Minibinder mutations against a catechol 2,3-dioxygenase-like lactoylglutathione lyase family enzyme

Target sequence: MERHQGRLIDHVHLRVSDLEASRRFYRAVLQALGHDFTSESAEHFACDELWVDQAEGPVSRVHLAFQAKNRESVHAFHAAALSAGGQDNGGPGERSYHPGYYAAFAFDPDGHNIEAAHHGPRERSASSVVVTAAGSG

Starting binder, 94 residues: SSDYYYRVLVMIFRKEDGEVDLVAAVKEELPDLESALAFAQSAIAEYPLTEAPFELLDADDDDDDDVEAIYMLEVSDDGSGYSAVALITQYRRS

In silico complex, binder last:
């Protein structure tokens, strides 16, 4: 059975109460997962589909799961999250969701429940989908 | 040819005035555990961190393709403002 990833969610816009606290948290956890920010400024930071900026009012909490390439990345994510100001919400371990599901959870500075999940050995048709601007021809 | 190789990830954090920065993130692939430990400890030794051992984690006995073992070092901030997380993952060559 094939599962599709990447064709439904175009982006996630996360609003945060303290942009600099969030910038430090997400830089650490994303680097632990092997990612650098793809853009940033005084008013935002982004990594691929994720865009984060300052909320102008109350923050709605969300649960987001990042893909982890292996179990070591799940451990690195969890340790980085706790070191970077996050709050523990579940250490690295197997979950009953399906065989091979390995994940860790931490609350970010706003209480967003952030997860890194590894689903066990899987074949992927590509490491990512590369989108380029239409050529002018 | 060796039956294993090791990947090292060392992250060093600095906390100052309630802010935490990731001041170093180094990665390396090494042929044996001794060299992996030496690399990780050398990177950690550049910072004023409390000494801590690598501990074996039993994270994936039955279901990861290539991983034989995972070792983790975690050094909490003891007042210096520095903390660290390091991982050494032992992979089986295919």
């Amino acid at each position: 059975m094939e599962r599709h990833q990447g064709r439904l969610i175009d982006h996630v816009h996360l609003r945060v109460s303290d942009l600099e606290a969030s910038r430090r948290f997400y830089r650490a956890v994303l680097q632990a997962l092997g990612h650098d920010f793809t853009s940033e400024s005084a008013e935002h930071f982004a990594c691929d589909e994720l865009w984060v900026d300052q909320a102008e009012g109350p923050v709605s909490r969300v649960h987001l799961a990042f893909q982890a390439k292996n179990r070591e990345s799940v451990h690195a994510f969890h340790a980085a999250a706790l070191s970077a100001g996050g709050q523990d919400n579940g250490g690295p371990g197997e979950r009953s969701y399906h065989p091979g599901y390995y994940a860790a959870f931490a609350f970010d500075p706003d209480g967003h429940n952030i997860e890194a999940a590894h689903h066990g050995p899987r074949e992927r048709s590509a490491s990512s989908v590369v989108v380029t601007a239409a050529g002018s021809g | 040819s060796s039956d294993y190789y090791y990947r090292v990830l060392v992250m060093i954090f600095r906390k100052e005035d309630g802010e935490v920065d990731l001041v170093a993130a180094v990665k390396e692939e090494l042929p044996d555990l001794e060299s992996a430990l030496a690399f990780a400890q050398s990177a950690i030794a550049e910072y004023p961190l409390t000494e801590a051992p690598f501990e074996l984690l039993d994270a994936d006995d039955d279901d990861d393709d290539d991983v034989e073992a995972i070792y983790m070092l975690e050094v909490s901030d003891d007042g210096s403002g520095y903390s660290a997380v390091a991982l050494i993952t032992q992979y089986r060559r295919s």

The site lay mainly on the target's helical stretches Arg24 to Ala32 and Arg71 to Ser83, which mix exposed alanines with charged side chains. The starting binder covered it with strand residues: Met11, Phe13, Val20, Val85 and Leu87 lay on target alanines, Glu19 paired with target Arg24, and Thr89 and Tyr91 hydrogen-bonded to target Glu72. All structures and outcomes here were computed, with no experiment behind them. Each round mutated the incumbent, the best binder so far, and was compared with it.

In round 1, once p.Leu57Val was introduced, the predicted interaction strengthened greatly. Both side chains packed from the binder's third strand against target His75. Valine is shorter and favors strands, and may have let this edge settle better: binder Asp58 gained a salt bridge to target Arg71, Ile70 reached the same arginine, and Tyr91 packed on target Glu72. Binder Val20 lost target Ala84. The variant became the incumbent.

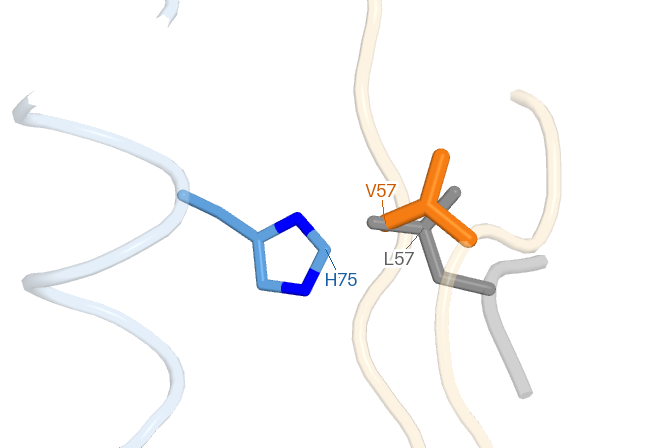
p.Leu57Val beside target His75, with the old side chain gray, the new one orange and the target blue. Each close-up shows one of several predicted models, with close polar atoms joined by dashes; only those that persist from model to model count as bonds in the text.

In round 2, incorporating p.Asp64Glu did not appreciably alter predicted affinity. The binder's loop aspartate had rested on target Pro121, whereas the longer glutamate only grazed it, suggesting that this contact mattered little. The incumbent stayed.

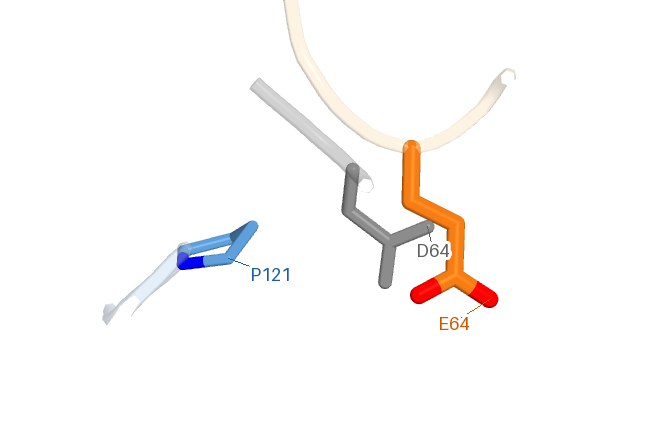
p.Asp64Glu beside target Pro121.

Round 3 modeled p.Phe13Asp/p.Asp61Leu/p.Ile70Lys, which appeared to impair binding severely. No reliable pose emerged. Binder Phe13 had covered target Ala80 and Ser83, Asp61 had paired with target Arg71, and Ile70 had packed on target Arg71 and Glu72. Charging two hydrophobic positions and removing a salt bridge could each have hurt, and the variant was dropped.

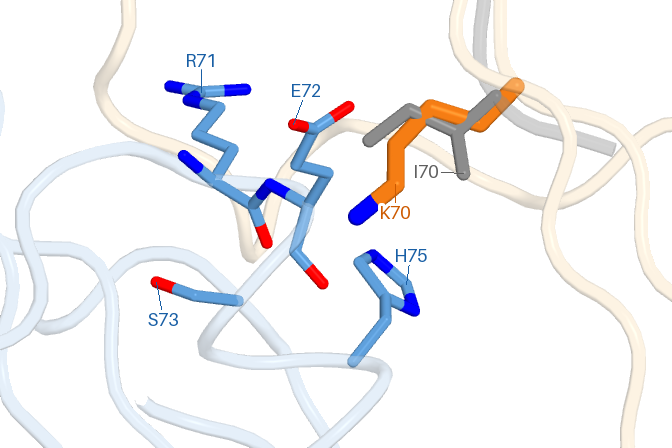
p.Ile70Lys, laid onto the earlier design's pose, with target Arg71, Glu72, Ser73 and His75.

In round 4, with p.Asp65Ala/p.Ile70Ala/p.Leu87Ala in place, the predicted interaction weakened sharply. Binder Ala70 kept target Glu72 but lost Arg71, and Ala87 reached neither target His75 nor Ala76, both covered by the leucine. Binder position 65 lost its faint contacts too. Methyl groups probably left the interface underfilled, and none was kept.

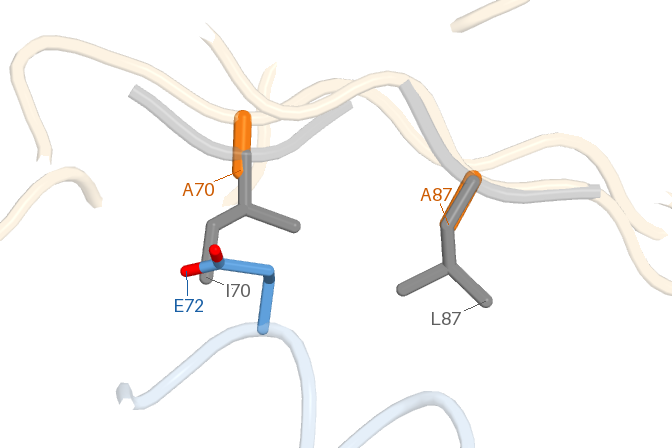
p.Ile70Ala and p.Leu87Ala with target Glu72, the old binder laid onto the new pose.

In round 5, incorporating p.Glu46Lys/p.Asp64Ser/p.Tyr71Trp boosted predicted affinity. Binder positions 46 and 71 had no lasting target contact before or after, and Ser64 only brushed target Arg71 and Pro121. Elsewhere, binder Ile70 gained target His75, while Tyr91 traded packing on target Glu72 for a hydrogen bond to Asn70. The benefit may have been indirect and could not be assigned to one mutation. All three were carried forward.

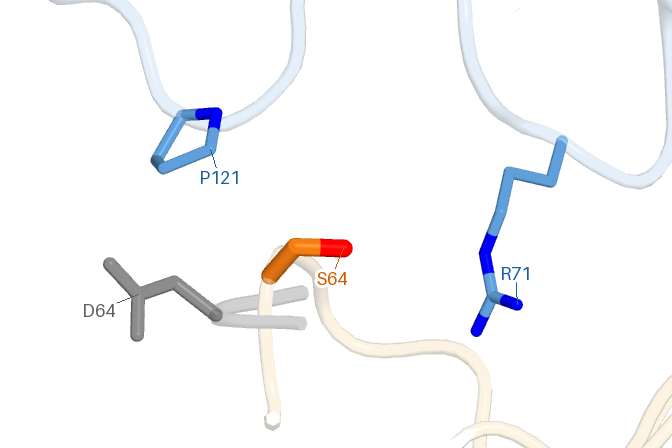
p.Asp64Ser with target Arg71 and Pro121.

Round 6 modeled p.Phe13Val/p.Leu22Tyr/p.Thr89Ser, which appeared to damage binding badly, leaving the binder's placement uncertain. Binder Phe13 had touched target Ser83, Leu22 had packed on target Gln31, and Thr89 had hydrogen-bonded to target Glu72. Valine may have been too short or tyrosine too bulky, but the effects could not be separated. The incumbent stood.

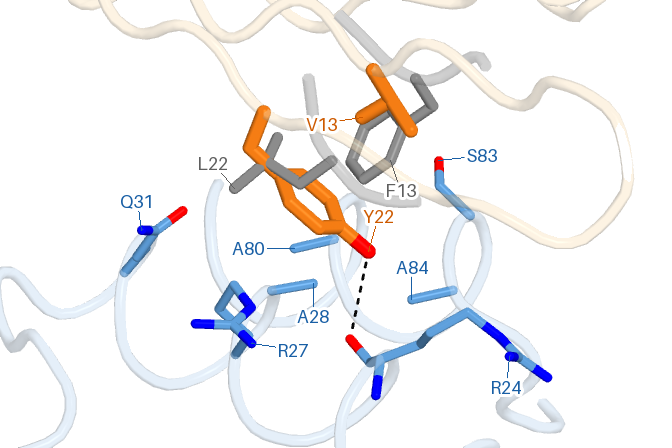
p.Leu22Tyr and p.Phe13Val with target Arg24, Arg27, Ala28, Gln31, Ala80, Ser83 and Ala84.

In round 7, once p.Thr50Ala was introduced, the predicted interaction persisted essentially unaltered. Neither side chain in this binder loop engaged the target. Packing gained by binder Met11 on target Ala28 and by Tyr91 on target Glu72 brought no clear benefit, so the threonine stayed.

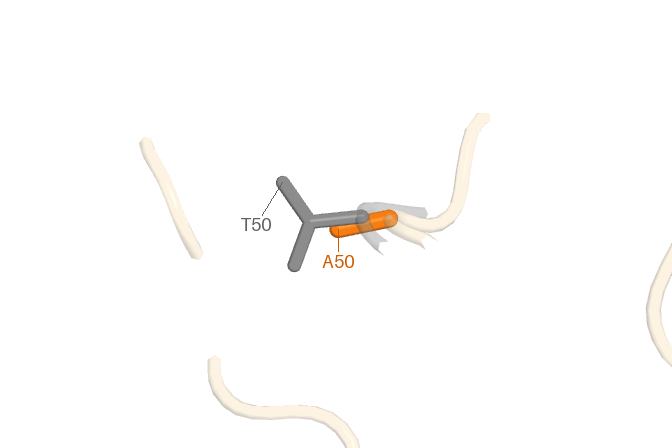
p.Thr50Ala, with no target residue close enough to draw.

In round 8, incorporating p.Thr89Val reduced predicted affinity. Valine has nearly the shape of threonine and still packed on target Glu72, but it lacked the hydroxyl that had hydrogen-bonded there. This suggested that a polar group suited the spot beside the carboxylate. Valine was rejected.

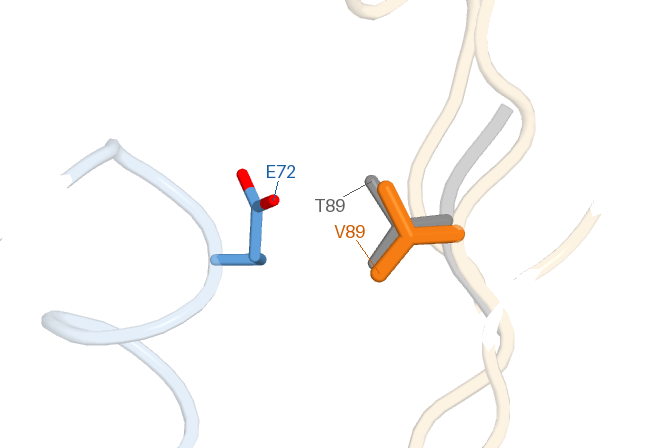
p.Thr89Val beside target Glu72.

Round 9 modeled p.Phe13Tyr/p.Leu87Arg/p.Tyr91His, which appeared to impair binding heavily and gave no trustworthy complex. Arginine put a charge where binder Leu87 had covered target His75 and Ala76. Histidine had less reach than binder Tyr91, which had hydrogen-bonded to target Asn70 and Glu72, and Tyr13 added a hydroxyl to the ring that had met target Ser83. Any of these might have contributed, and all were discarded.

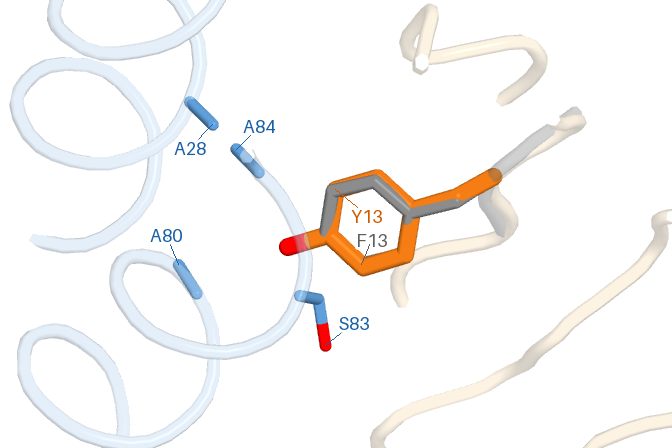
p.Phe13Tyr, laid onto the earlier design's pose, with target Ala28, Ala80, Ser83 and Ala84.

In round 10, after p.Glu19Lys/p.Asp65Glu went in, the predicted interaction strengthened. Binder Glu65 kept the aspartate's salt bridge to target Arg71 and, being longer, also hydrogen-bonded to target His118 and packed on Pro121. Binder Lys19 gave up the salt bridge to target Arg24 but still lay against it. Binder Leu22 gained target Ala28 and Tyr91 regained packing on target Glu72, while Ile70 lost target His75 and Thr89 lost its hydrogen bond. The glutamate's reach was a plausible cause, though it was not tested alone. The pair joined the incumbent.

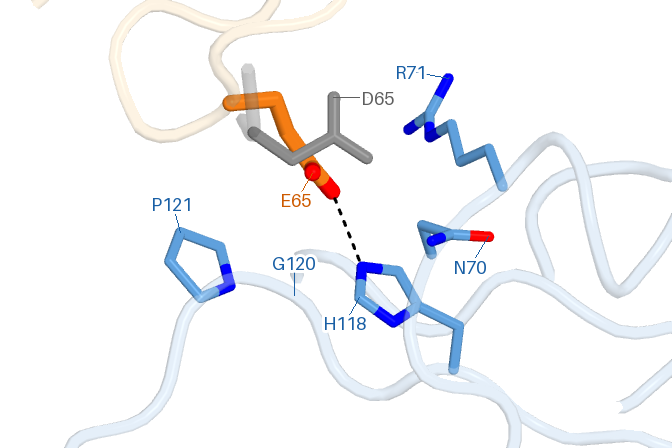
p.Asp65Glu with target Asn70, Arg71, His118, Gly120 and Pro121.

In round 11, incorporating p.Leu9Met/p.Phe13Gly/p.Asp60Ala cut predicted affinity steeply. Glycine lost the ring's packing on target Ala28, Ala80 and Ser83, and binder Ala60 lost the salt bridge to target Arg71. Binder Met9, like the leucine, made only glancing contacts. The pose shifted, with binder Met11 leaving target Ala32, and Lys19 and Asp21 leaving target Arg24, as though an anchor had gone. The incumbent was retained.

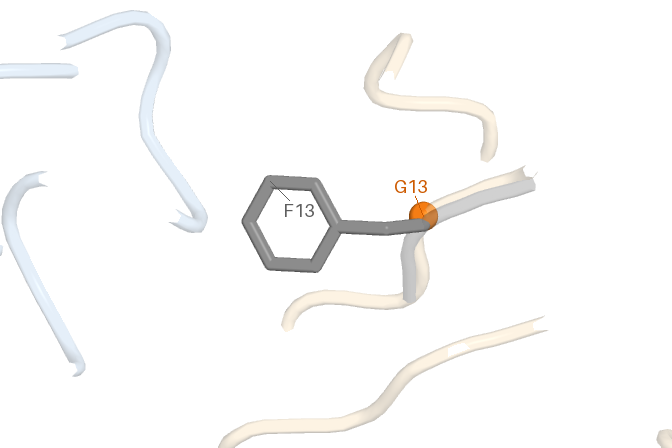
p.Phe13Gly, the old binder laid onto the new pose, with no target residue close enough to draw.

Round 12 modeled p.Arg7Tyr/p.Phe13Ser/p.Ser64Phe, which appeared to weaken binding greatly. Binder Ser13 hydrogen-bonded to the backbone of target Ser83 but left Ala28 and Ala80 uncovered, and binder Met11, Lys19 and Leu22 lost packing nearby. Binder Tyr7 lost the arginine's light touch on target Asn70 and Glu72, and Phe64 lost target Pro121. The hydrogen bond seemed poor compensation for buried surface, and nothing was kept.

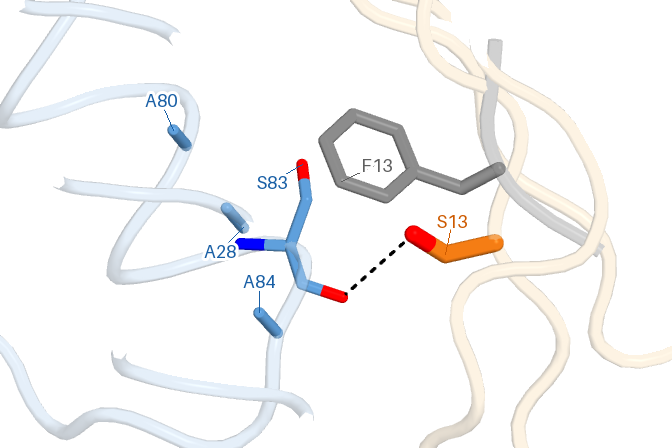
p.Phe13Ser with target Ala28, Ala80, Ser83 and Ala84.

In round 13, once p.Ala25Glu/p.Ser64Ile/p.Met72Ala was introduced, the predicted interaction became far weaker. Binder Glu25 packed on target Gln31, and Ile64 stayed on target Pro121, although Glu65 lost that proline. Binder Ala72 lost the methionine's slight contact with target His75 and Ala79, while Asp62 paired with target Arg71 but neared the like-charged Glu94. These modest changes did not readily explain so large a loss. The variant was set aside.

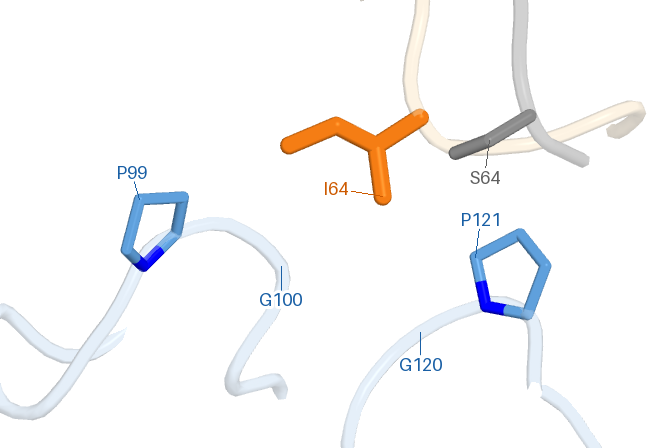
p.Ser64Ile with target Pro99, Gly100, Gly120 and Pro121.

In round 14, incorporating p.Val67Lys/p.Thr89Arg/p.Tyr91Leu lowered predicted affinity drastically. Binder Arg89 and Arg7 formed salt bridges to target Glu72, but Leu91 lost the tyrosine's hydrogen bonds to target Asn70 and Glu72, and Lys67 made no stable contact. Binder Glu65 also lost its bonds to target Arg71 and His118. The new charge pairing apparently could not replace that network, and the incumbent held.

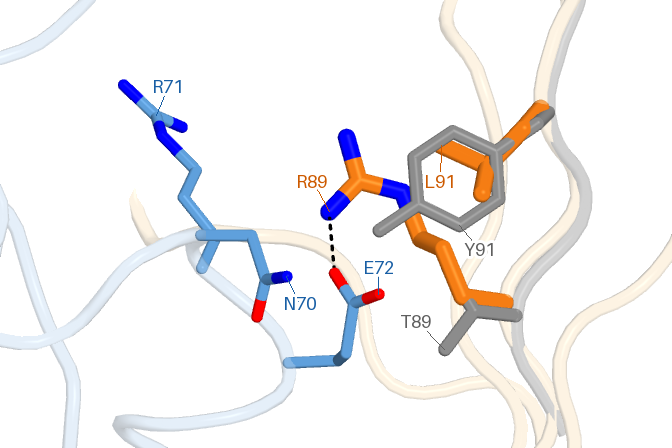
p.Thr89Arg and p.Tyr91Leu with target Asn70, Arg71 and Glu72.

Round 15 modeled p.Thr89Ser, which appeared to enhance binding. Both side chains packed on target Glu72 without a hydrogen bond, so the contacts did not explain the gain. Keeping the hydroxyl while shedding a methyl may have eased the fit, consistent with valine faring worse. The result also hinted that the other mutations had caused the loss in round 6, though the background differed. Serine was adopted.

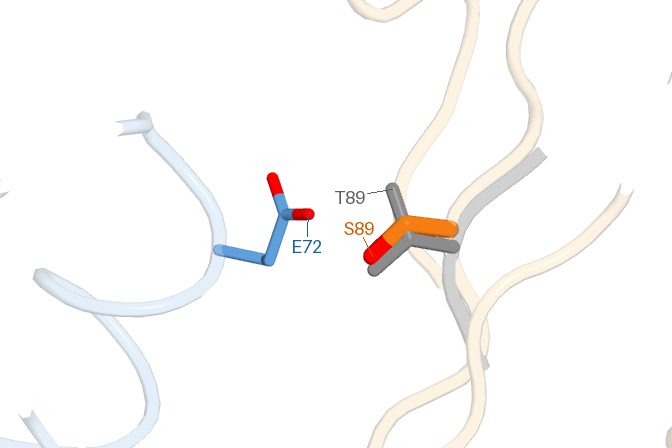
p.Thr89Ser beside target Glu72.

In round 16, with p.Arg14Lys/p.Ser76Ala introduced, the predicted interaction remained much the same. Neither binder position, one in a strand and one in a loop, held a target contact before or after. The pair was not retained.

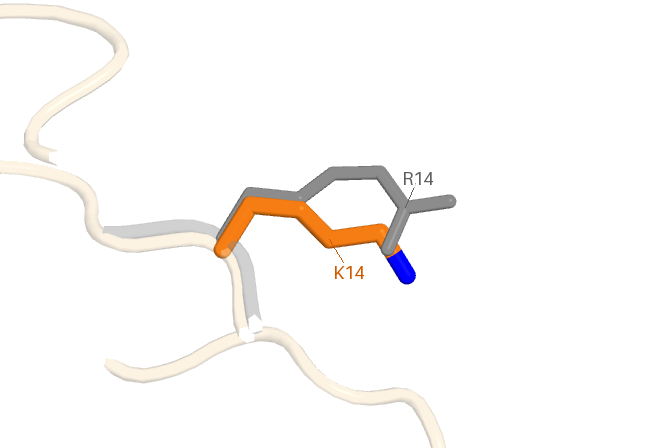
p.Arg14Lys, with no target residue close enough to draw.

The best design overall came from round 15 and carried p.Glu19Lys/p.Glu46Lys/p.Leu57Val/p.Asp64Ser/p.Asp65Glu/p.Tyr71Trp/p.Thr89Ser. Its interface was confidently modeled and predicted to be far better than the starting one.

Final binder: SSDYYYRVLVMIFRKEDGKVDLVAAVKEELPDLESALAFAQSAIAKYPLTEAPFELVDADDDDSEDVEAIWMLEVSDDGSGYSAVALISQYRRS

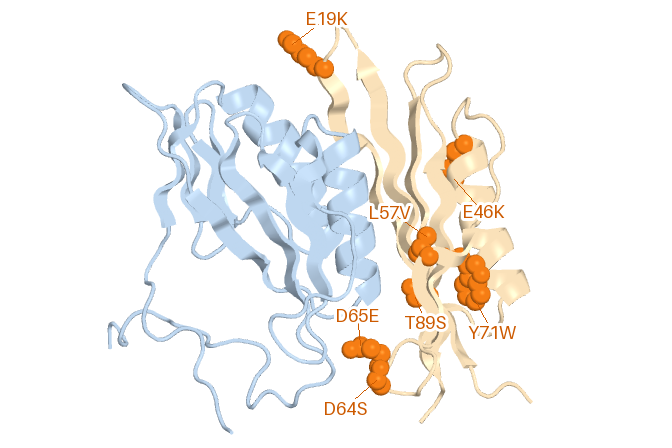
The final complex, target pale blue and binder pale orange, with side chains that differ from the start as orange spheres.

The predictions favored hydrophobic cover for the target's alanine-rich helices, supplied by binder Met11, Phe13, Leu22, Val85 and Leu87, with a compact Val57 against target His75. Target Arg71 was best served by acidic binder residues, Asp58 and a Glu65 long enough to reach target His118, with Val67 and Ile70 packing alongside. Around target Glu72, the favored binder combined a hydrogen-bonding Tyr91, a small polar Ser89 and a salt bridge from Arg7. A salt bridge from binder position 19 to target Arg24 seemed dispensable.

The predictions disfavored valine at binder position 89, shrinking or charging Ile70 and Leu87, and replacing Phe13 or Tyr91. Apart from the valine, those warnings rested on combined mutations, although every variant that gave up Phe13 was predicted to bind far worse.